User: How does this starting nanobody sit on its target, a DsrE family protein from Desulfovibrio?

Target: MADALCLHIDANDPARLRLALKNARNYLTVVGEAPVTLLANGPAVNLFTAPNPELEAMAAELTGKGVRIELCQFALNEHKITPEQLWSCCTVVPAGMGALVEMQRKGYAYVKP

Starting nanobody: QVQLVESGGGLVQAGGSLRLSCAASGFTFSPSYMAWYRQAPGKEREWVAAITTVSGYTRYADSVKGRFTISRDNAKNTVYLQMNSLKPEDTAVYYCNVVVLDPGGEPSNYWGQGTQVTVSA

Modelled complex:
Amino acid sequence: MADALCLHIDANDPARLRLALKNARNYLTVVGEAPVTLLANGPAVNLFTAPNPELEAMAAELTGKGVRIELCQFALNEHKITPEQLWSCCTVVPAGMGALVEMQRKGYAYVKP
Amino acid sequence: QVQLVESGGGLVQAGGSLRLSCAASGFTFSPSYMAWYRQAPGKEREWVAAITTVSGYTRYADSVKGRFTISRDNAKNTVYLQMNSLKPEDTAVYYCNVVVLDPGGEPSNYWGQGTQVTVSA
Repeated sequence: MADALCLHIDANDPARLRLALKNARNYLTVVGEAPVTLLANGPAVNLFTAPNPELEAMAAELTGKGVRIELCQFALNEHKITPEQLWSCCTVVPAGMGALVEMQRKGYAYVKP
Repeated sequence: QVQLVESGGGLVQAGGSLRLSCAASGFTFSPSYMAWYRQAPGKEREWVAAITTVSGYTRYADSVKGRFTISRDNAKNTVYLQMNSLKPEDTAVYYCNVVVLDPGGEPSNYWGQGTQVTVSA
């Protein structure tokens, strides 16, 4: 299994999400199988509530390939986002920074697109 | 070459039901995401429901939850919208939306011509 990859986004910018999803896909295309997590905190959590056919389709494909999409609970609370508003491919972690620190301790490569 | 053909629209009394169909053809790759949108006179097009092909996950706009059901038939390459307990507020042109991902993960987004749904009081 290839080296684990963490992709981190924090801006409410669809172009950043699109780039992160493409990075994850391209990485898996080259390496075949690896732990890949996209972590969203701050304003980026808003991206996962919007009707966006292209981005949702791309995200669903990647989670079907085992990519995890993790959203920071503190950010969701700050932006008043409830779980039923999220795309189904999303999971929630207690604190985004805690998840980032833990992944780096586990040897994940850190990339912020 | 890609064609999306909606059918099943019409005039119905409030409280009634309709079933919309969208037959999809001409794709090189299987659709990844299928959705229904609607546009009422004088309003912007709004999302109604979506289904993903990978997970089969369905999502609905709040205004239609519990009344509408999206489904698909992979053998017929067709997506359906079952509309129950229809209200005059559901009156709109309903559009089929399909997203296809190529092998590189690039999305292409397609729309049908629309089918009119009219709900009388």

Expert: The structures and binding effects here are all model predictions, so experiments could show something different. Numbering is sequential along each chain, not an antibody scheme.

The nanobody covers a helical stretch of the target from P53 to E61. Its CDR1 residue Y33 lies against target P53, E56 and A57, and framework W47 rests on target P51. In CDR2, T52 meets target A60, Y57 meets target S88, and R59 forms a salt bridge with target E56 while leaning on W87.

CDR3 lays V99, L101, P107 and N109 across target P53, E54, A57, M58 and E61. The backbone of its P103 and G104 hydrogen-bonds to target R25, and its E106 pairs with target K22.

User: Does binding get worse or better with the nanobody mutations Y33F/G105E?

Expert: Much worse, most likely. The candidate has no reliable pose. Y33F removes a hydroxyl near target E56, while G105E puts an acid on a flexible glycine that grazes target R25 and M58. Either could be responsible. The starting design remains the parent sequence, the best so far and the base for further mutations.

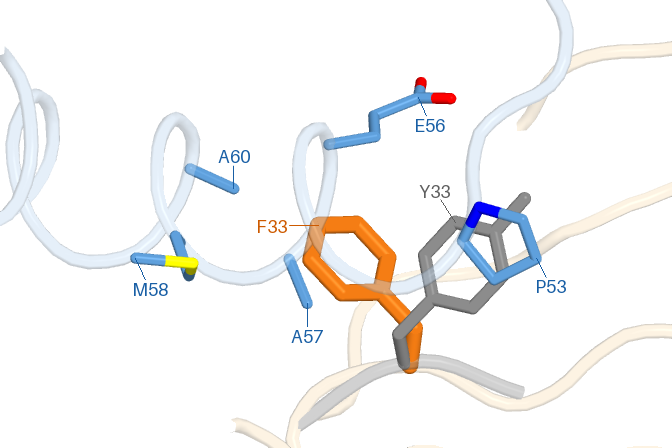
Y33F overlaid on the parent's pose near target P53, E56 and A57, with the old side chain gray, the new one orange and target residues blue. These views use one predicted model apiece and draw its polar contacts as dashes; the text goes by what most predictions agree on, which may be fewer bonds.

User: How does T52L/R59D fare against the parent sequence?

Expert: It is predicted to fare far worse, and is dropped. No dependable pose emerges, but R59D replaces the positive partner of target E56 with a negative one, plausibly turning attraction into repulsion. The effect of T52L cannot be separated out.

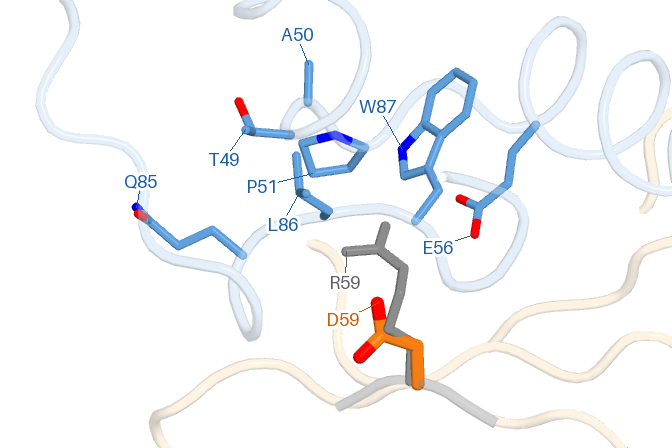
R59D overlaid on the parent's pose near target T49, E56 and W87.

User: If I introduce T52D/N97L/N109I, what happens to binding?

Expert: Predicted binding increases, and this becomes the parent sequence. Binder L97 sits against target P53, which N97 only brushed, and binder L101 gains contact with target A57. I109 still lies on target E54, while D52 only skims target A60 and S88. Leucine against a nonpolar proline ring is a plausible gain, though all three mutations arrive together.

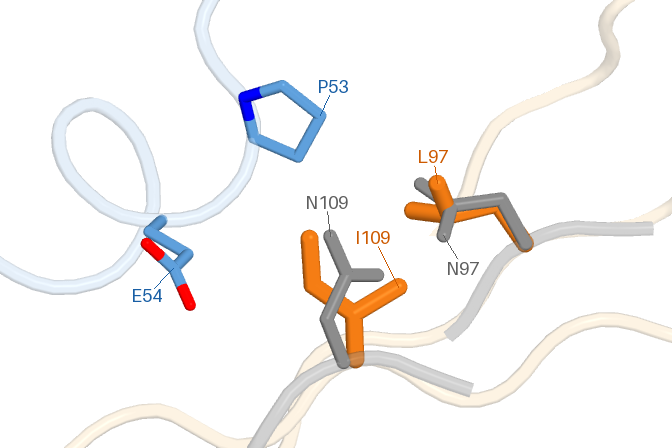
N109I and N97L with target P53 and E54.

User: Verdict on Y57W/L101F?

Expert: Strongly detrimental in the prediction, with no trustworthy pose, so neither is kept. Both enlarge side chains already in contact: Y57 with target S88, and L101 with target A57, M58 and E61. Crowding is one possible cause.

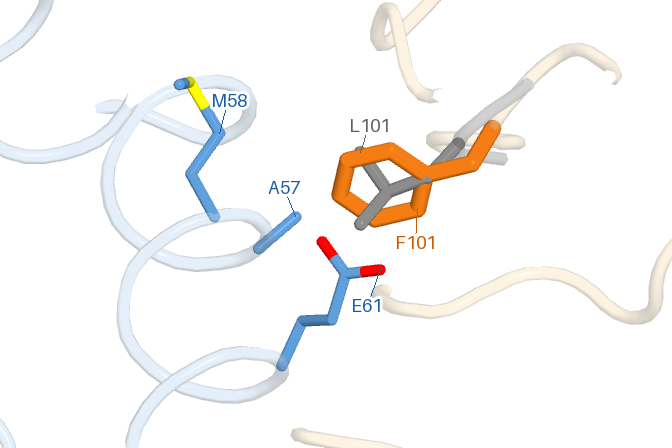
L101F with target A57, M58 and E61.

User: Tell me whether L101S/G104D gains or loses affinity.

Expert: It loses much of its predicted affinity and is discarded. Its placement is uncertain, but serine would give up leucine's nonpolar cover of target A57 and M58. Aspartate might also disturb the turn whose backbone holds target R25.

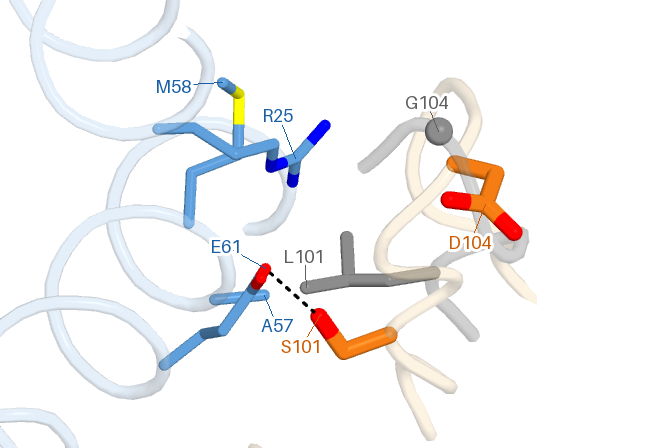
L101S and G104D with target R25, A57, M58 and E61.

User: Is binding worse or better with S32T/R59E/L101F?

Expert: Far worse, most likely, so the parent sequence stands. With no convincing pose, the cause is unclear. R59E again sets an acid by target E56, but L101F also recurs, and S32T adds bulk near target A57.

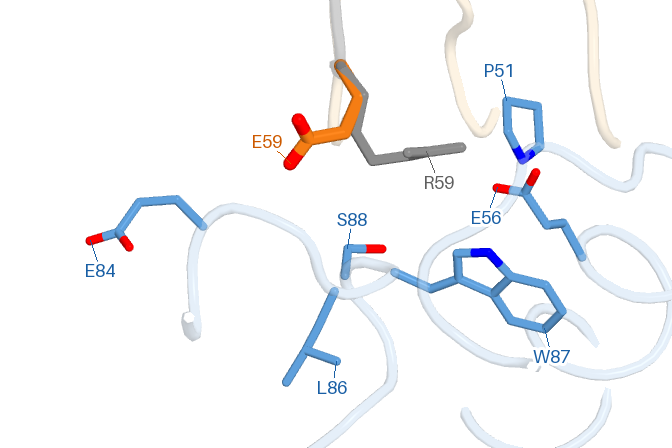
R59E overlaid on the parent's pose near target E56 and W87.

User: How does S32T/L101F/P107K compare with the parent sequence?

Expert: It fares far worse in the model, finds no settled pose and is dropped. Binder R59 is intact here, but P107K exchanges a rigid ring lying on target E54 and M58 for a flexible, charged chain. That may loosen CDR3, although the other mutations remain suspects.

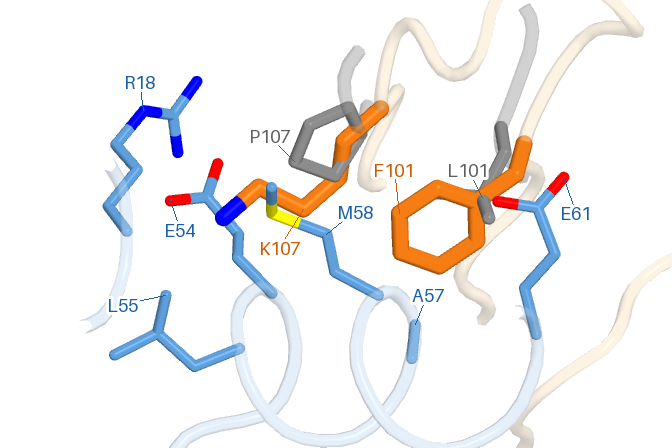
P107K and L101F overlaid on the parent's pose near target E54, M58 and E61.

User: What happens to binding with V99F/L101I/I109R?

Expert: Predicted binding decreases sharply, and none of these carries forward. The pose is unreliable. Phenylalanine may be too large for valine's place on target P53 and A57, and isoleucine branches differently from leucine. Any attraction between R109 and target E54 does not rescue the combination.

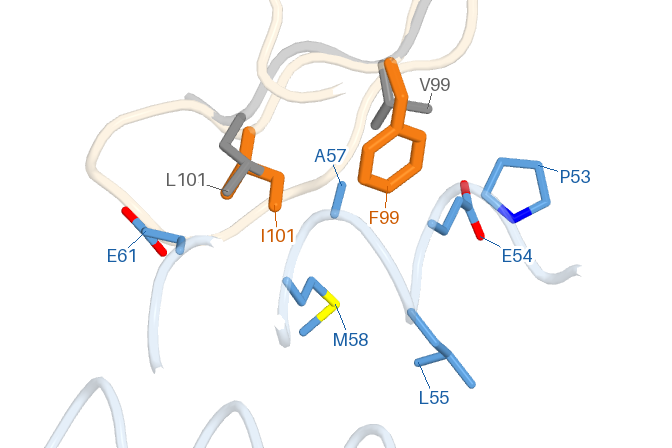
V99F and L101I overlaid on the parent's pose near target P53, A57 and M58.

User: Verdict on D52I/I109N?

Expert: Beneficial, as modelled, making this the parent sequence. I52 settles onto target A60, a nonpolar surface that should suit it better than aspartate. The restored N109 hydrogen-bonds to target E54, which isoleucine's side chain cannot do. Elsewhere, binder Y57 and R59 gain hydrogen bonds to the target backbone at L86 and T49 respectively, while binder Y33 loses its packing against target A57.

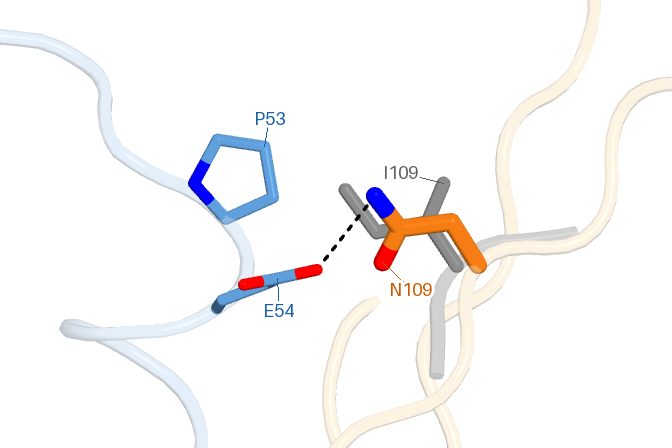
I109N with target P53 and E54.

User: Does D102Q/P107R gain or lose affinity?

Expert: It is expected to lose a great deal, and is set aside without a credible pose. Binder D102 only grazes target R25, whereas P107 rests on target E54 and M58. Losing proline seems the likelier cause, though this candidate does not isolate it.

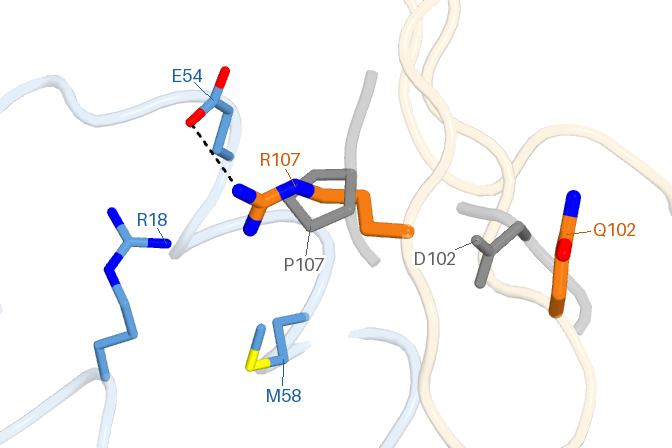
P107R and D102Q with target R18, E54 and M58.

User: Does G104Q/P107H make binding worse or better?

Expert: Much worse, most likely, leaving the parent sequence unchanged. Again the pose is uncertain. Lysine, arginine and histidine at binder position 107 all accompany large losses, suggesting that proline's shape or rigidity matters, although G104Q could contribute here.

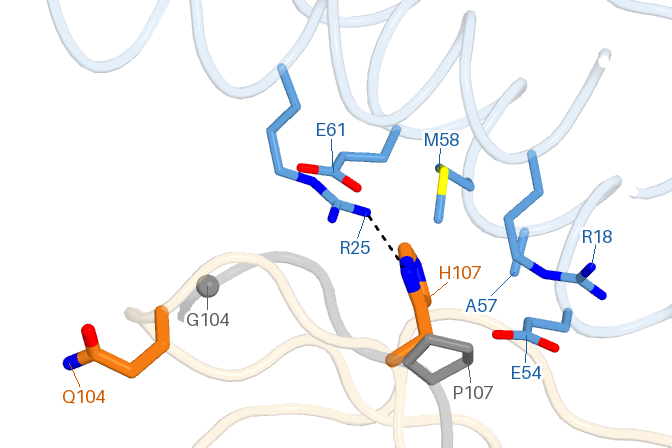
P107H and G104Q with target R25, E54 and M58.

User: How does S30P/G104S fare?

Expert: About equally in the prediction, so the parent sequence stays. Binder position 30 makes no lasting target contact either way, and S104 keeps the hydrogen bond to target R25. That bond uses the binder's backbone and apparently does not require glycine.

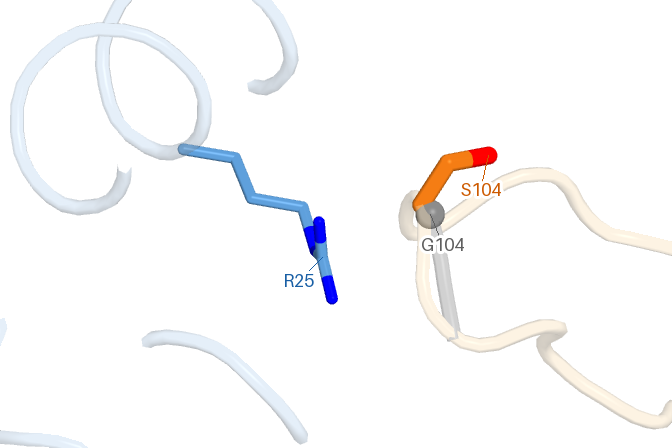
G104S with target R25.

User: If I introduce S32V/G104N, what happens?

Expert: Computed binding increases, and both mutations join the parent sequence. V32 rests against target A57, which serine scarcely reached, while N104 preserves the backbone bond to target R25. The added nonpolar contact is the more visible explanation, but asparagine may also contribute.

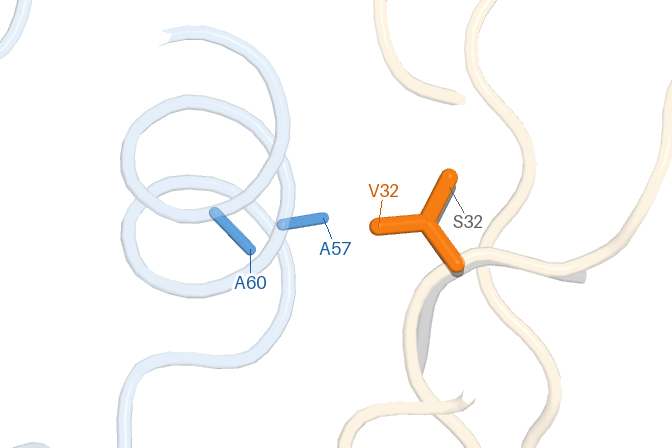
S32V with target A57 and A60.

User: Verdict on L97F/N104Y?

Expert: Detrimental, by prediction, so neither is retained. F97 still lies on target P53, Y104 keeps the backbone bond to target R25, and binder I52 even adds contact with target E56. The contacts do not explain this loss.

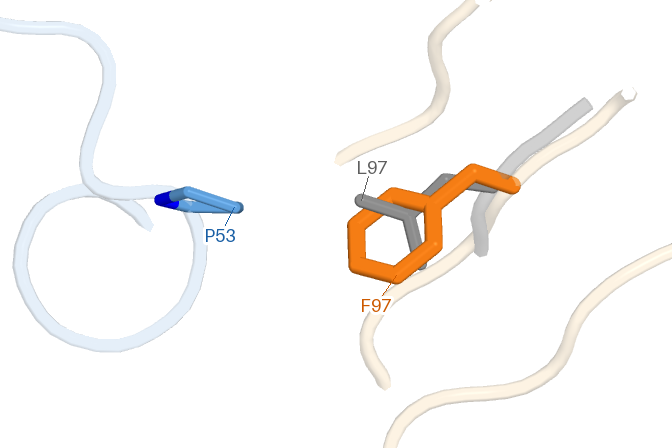
L97F with target P53.

User: Tell me whether Y33T/Y57T/V99Y gains or loses affinity.

Expert: It loses heavily in predicted affinity, lacks a clear pose and is dropped. In the parent sequence, Y33 covers target P53 and hydrogen-bonds to target E56, while Y57 meets target S88. Threonines may be too short for those roles, and Y99 may crowd target P53 and A57.

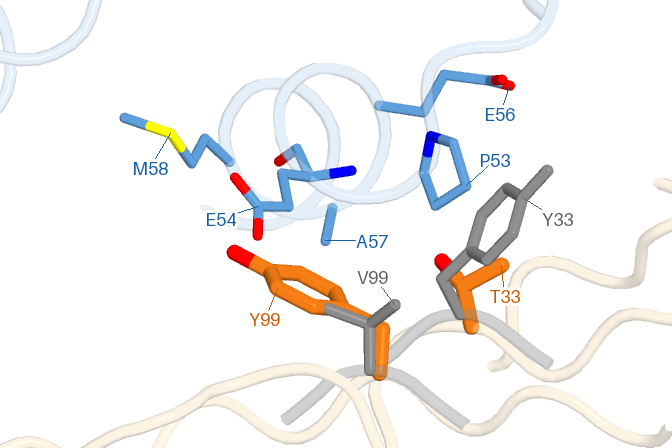
V99Y and Y33T overlaid on the parent's pose near target P53, E56 and A57.

User: Worse or better with R59N/G105R?

Expert: Far worse, most likely, with no dependable pose, so the parent sequence holds. Short, neutral asparagine cannot reproduce arginine's salt bridge to target E56 and may not reach the target's T49 backbone. G105R also puts a bulky positive group near target R25.

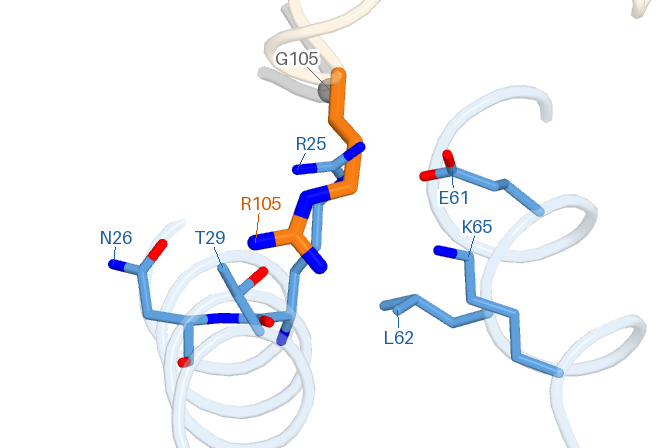
G105R overlaid on the parent's pose near target R25, E61 and K65.

User: How does V32S/L101F fare against the parent sequence?

Expert: It is predicted to fare far worse and is not kept. S32 gives up most contact with target A57. F101 still meets target A57, M58 and E61, but the surrounding contacts shift. Binder P103 loses its backbone bond to target R25, and N109 loses its hydrogen bond to target E54. Binder G105 gains a backbone bond and E106 a salt bridge, both to target R25. The larger ring may displace CDR3, though V32S could share the blame.

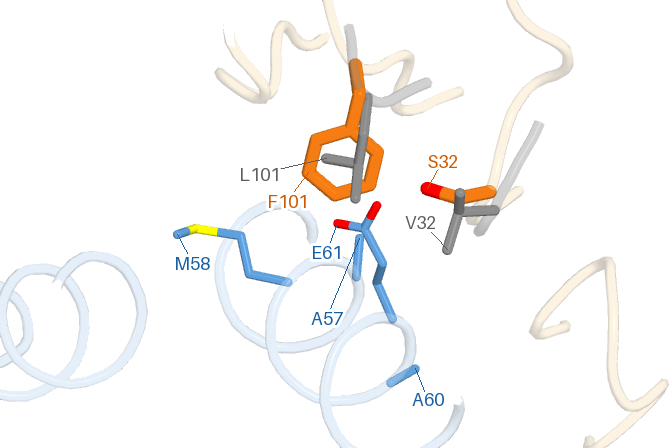
L101F and V32S with target A57, M58, A60 and E61.

User: Which design comes out best overall?

Expert: The one carrying S32V/T52I/N97L/G104N relative to the start. It is predicted to bind far better than the starting nanobody, with a confidently modelled interface.

Final sequence: QVQLVESGGGLVQAGGSLRLSCAASGFTFSPVYMAWYRQAPGKEREWVAAIITVSGYTRYADSVKGRFTISRDNAKNTVYLQMNSLKPEDTAVYYCLVVVLDPNGEPSNYWGQGTQVTVSA

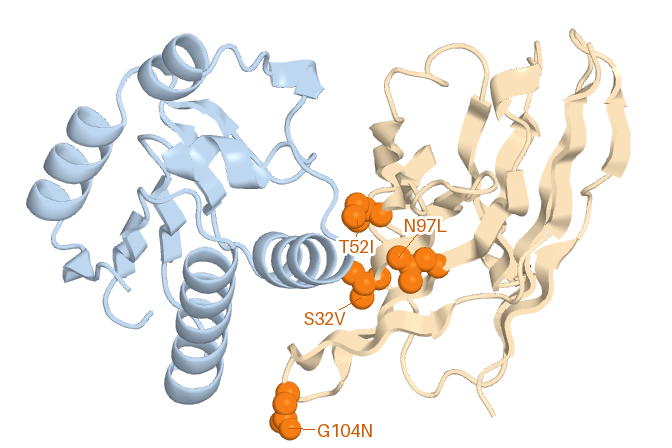
The whole final complex, with the target pale blue, the binder pale orange and side chains that differ from the start as orange spheres.

User: What does this target want from a binder?

Expert: The predictions favor moderately sized nonpolar side chains along its exposed helix: binder V32 on target A57, I52 on A60, L97 and V99 on P53, and L101 and P107 on M58. Aromatics flank them, with binder W47 on target P51 and Y57 on target S88.

They also favor polar partners for the target's charges. Target E56 takes binder R59 and Y33, target E54 takes N109, and target K22 takes E106. Target R25 holds the binder backbone at 103 and 104, with glycine, serine or asparagine accommodated at 104.

Since the mutations come in groups, individual warnings are inferences. Still, the predictions favor keeping the positive charge at binder position 59, tyrosine at 33, leucine at 101, glycine at 105 and proline at 107, and avoiding aromatic bulk at 97, 99 and 101.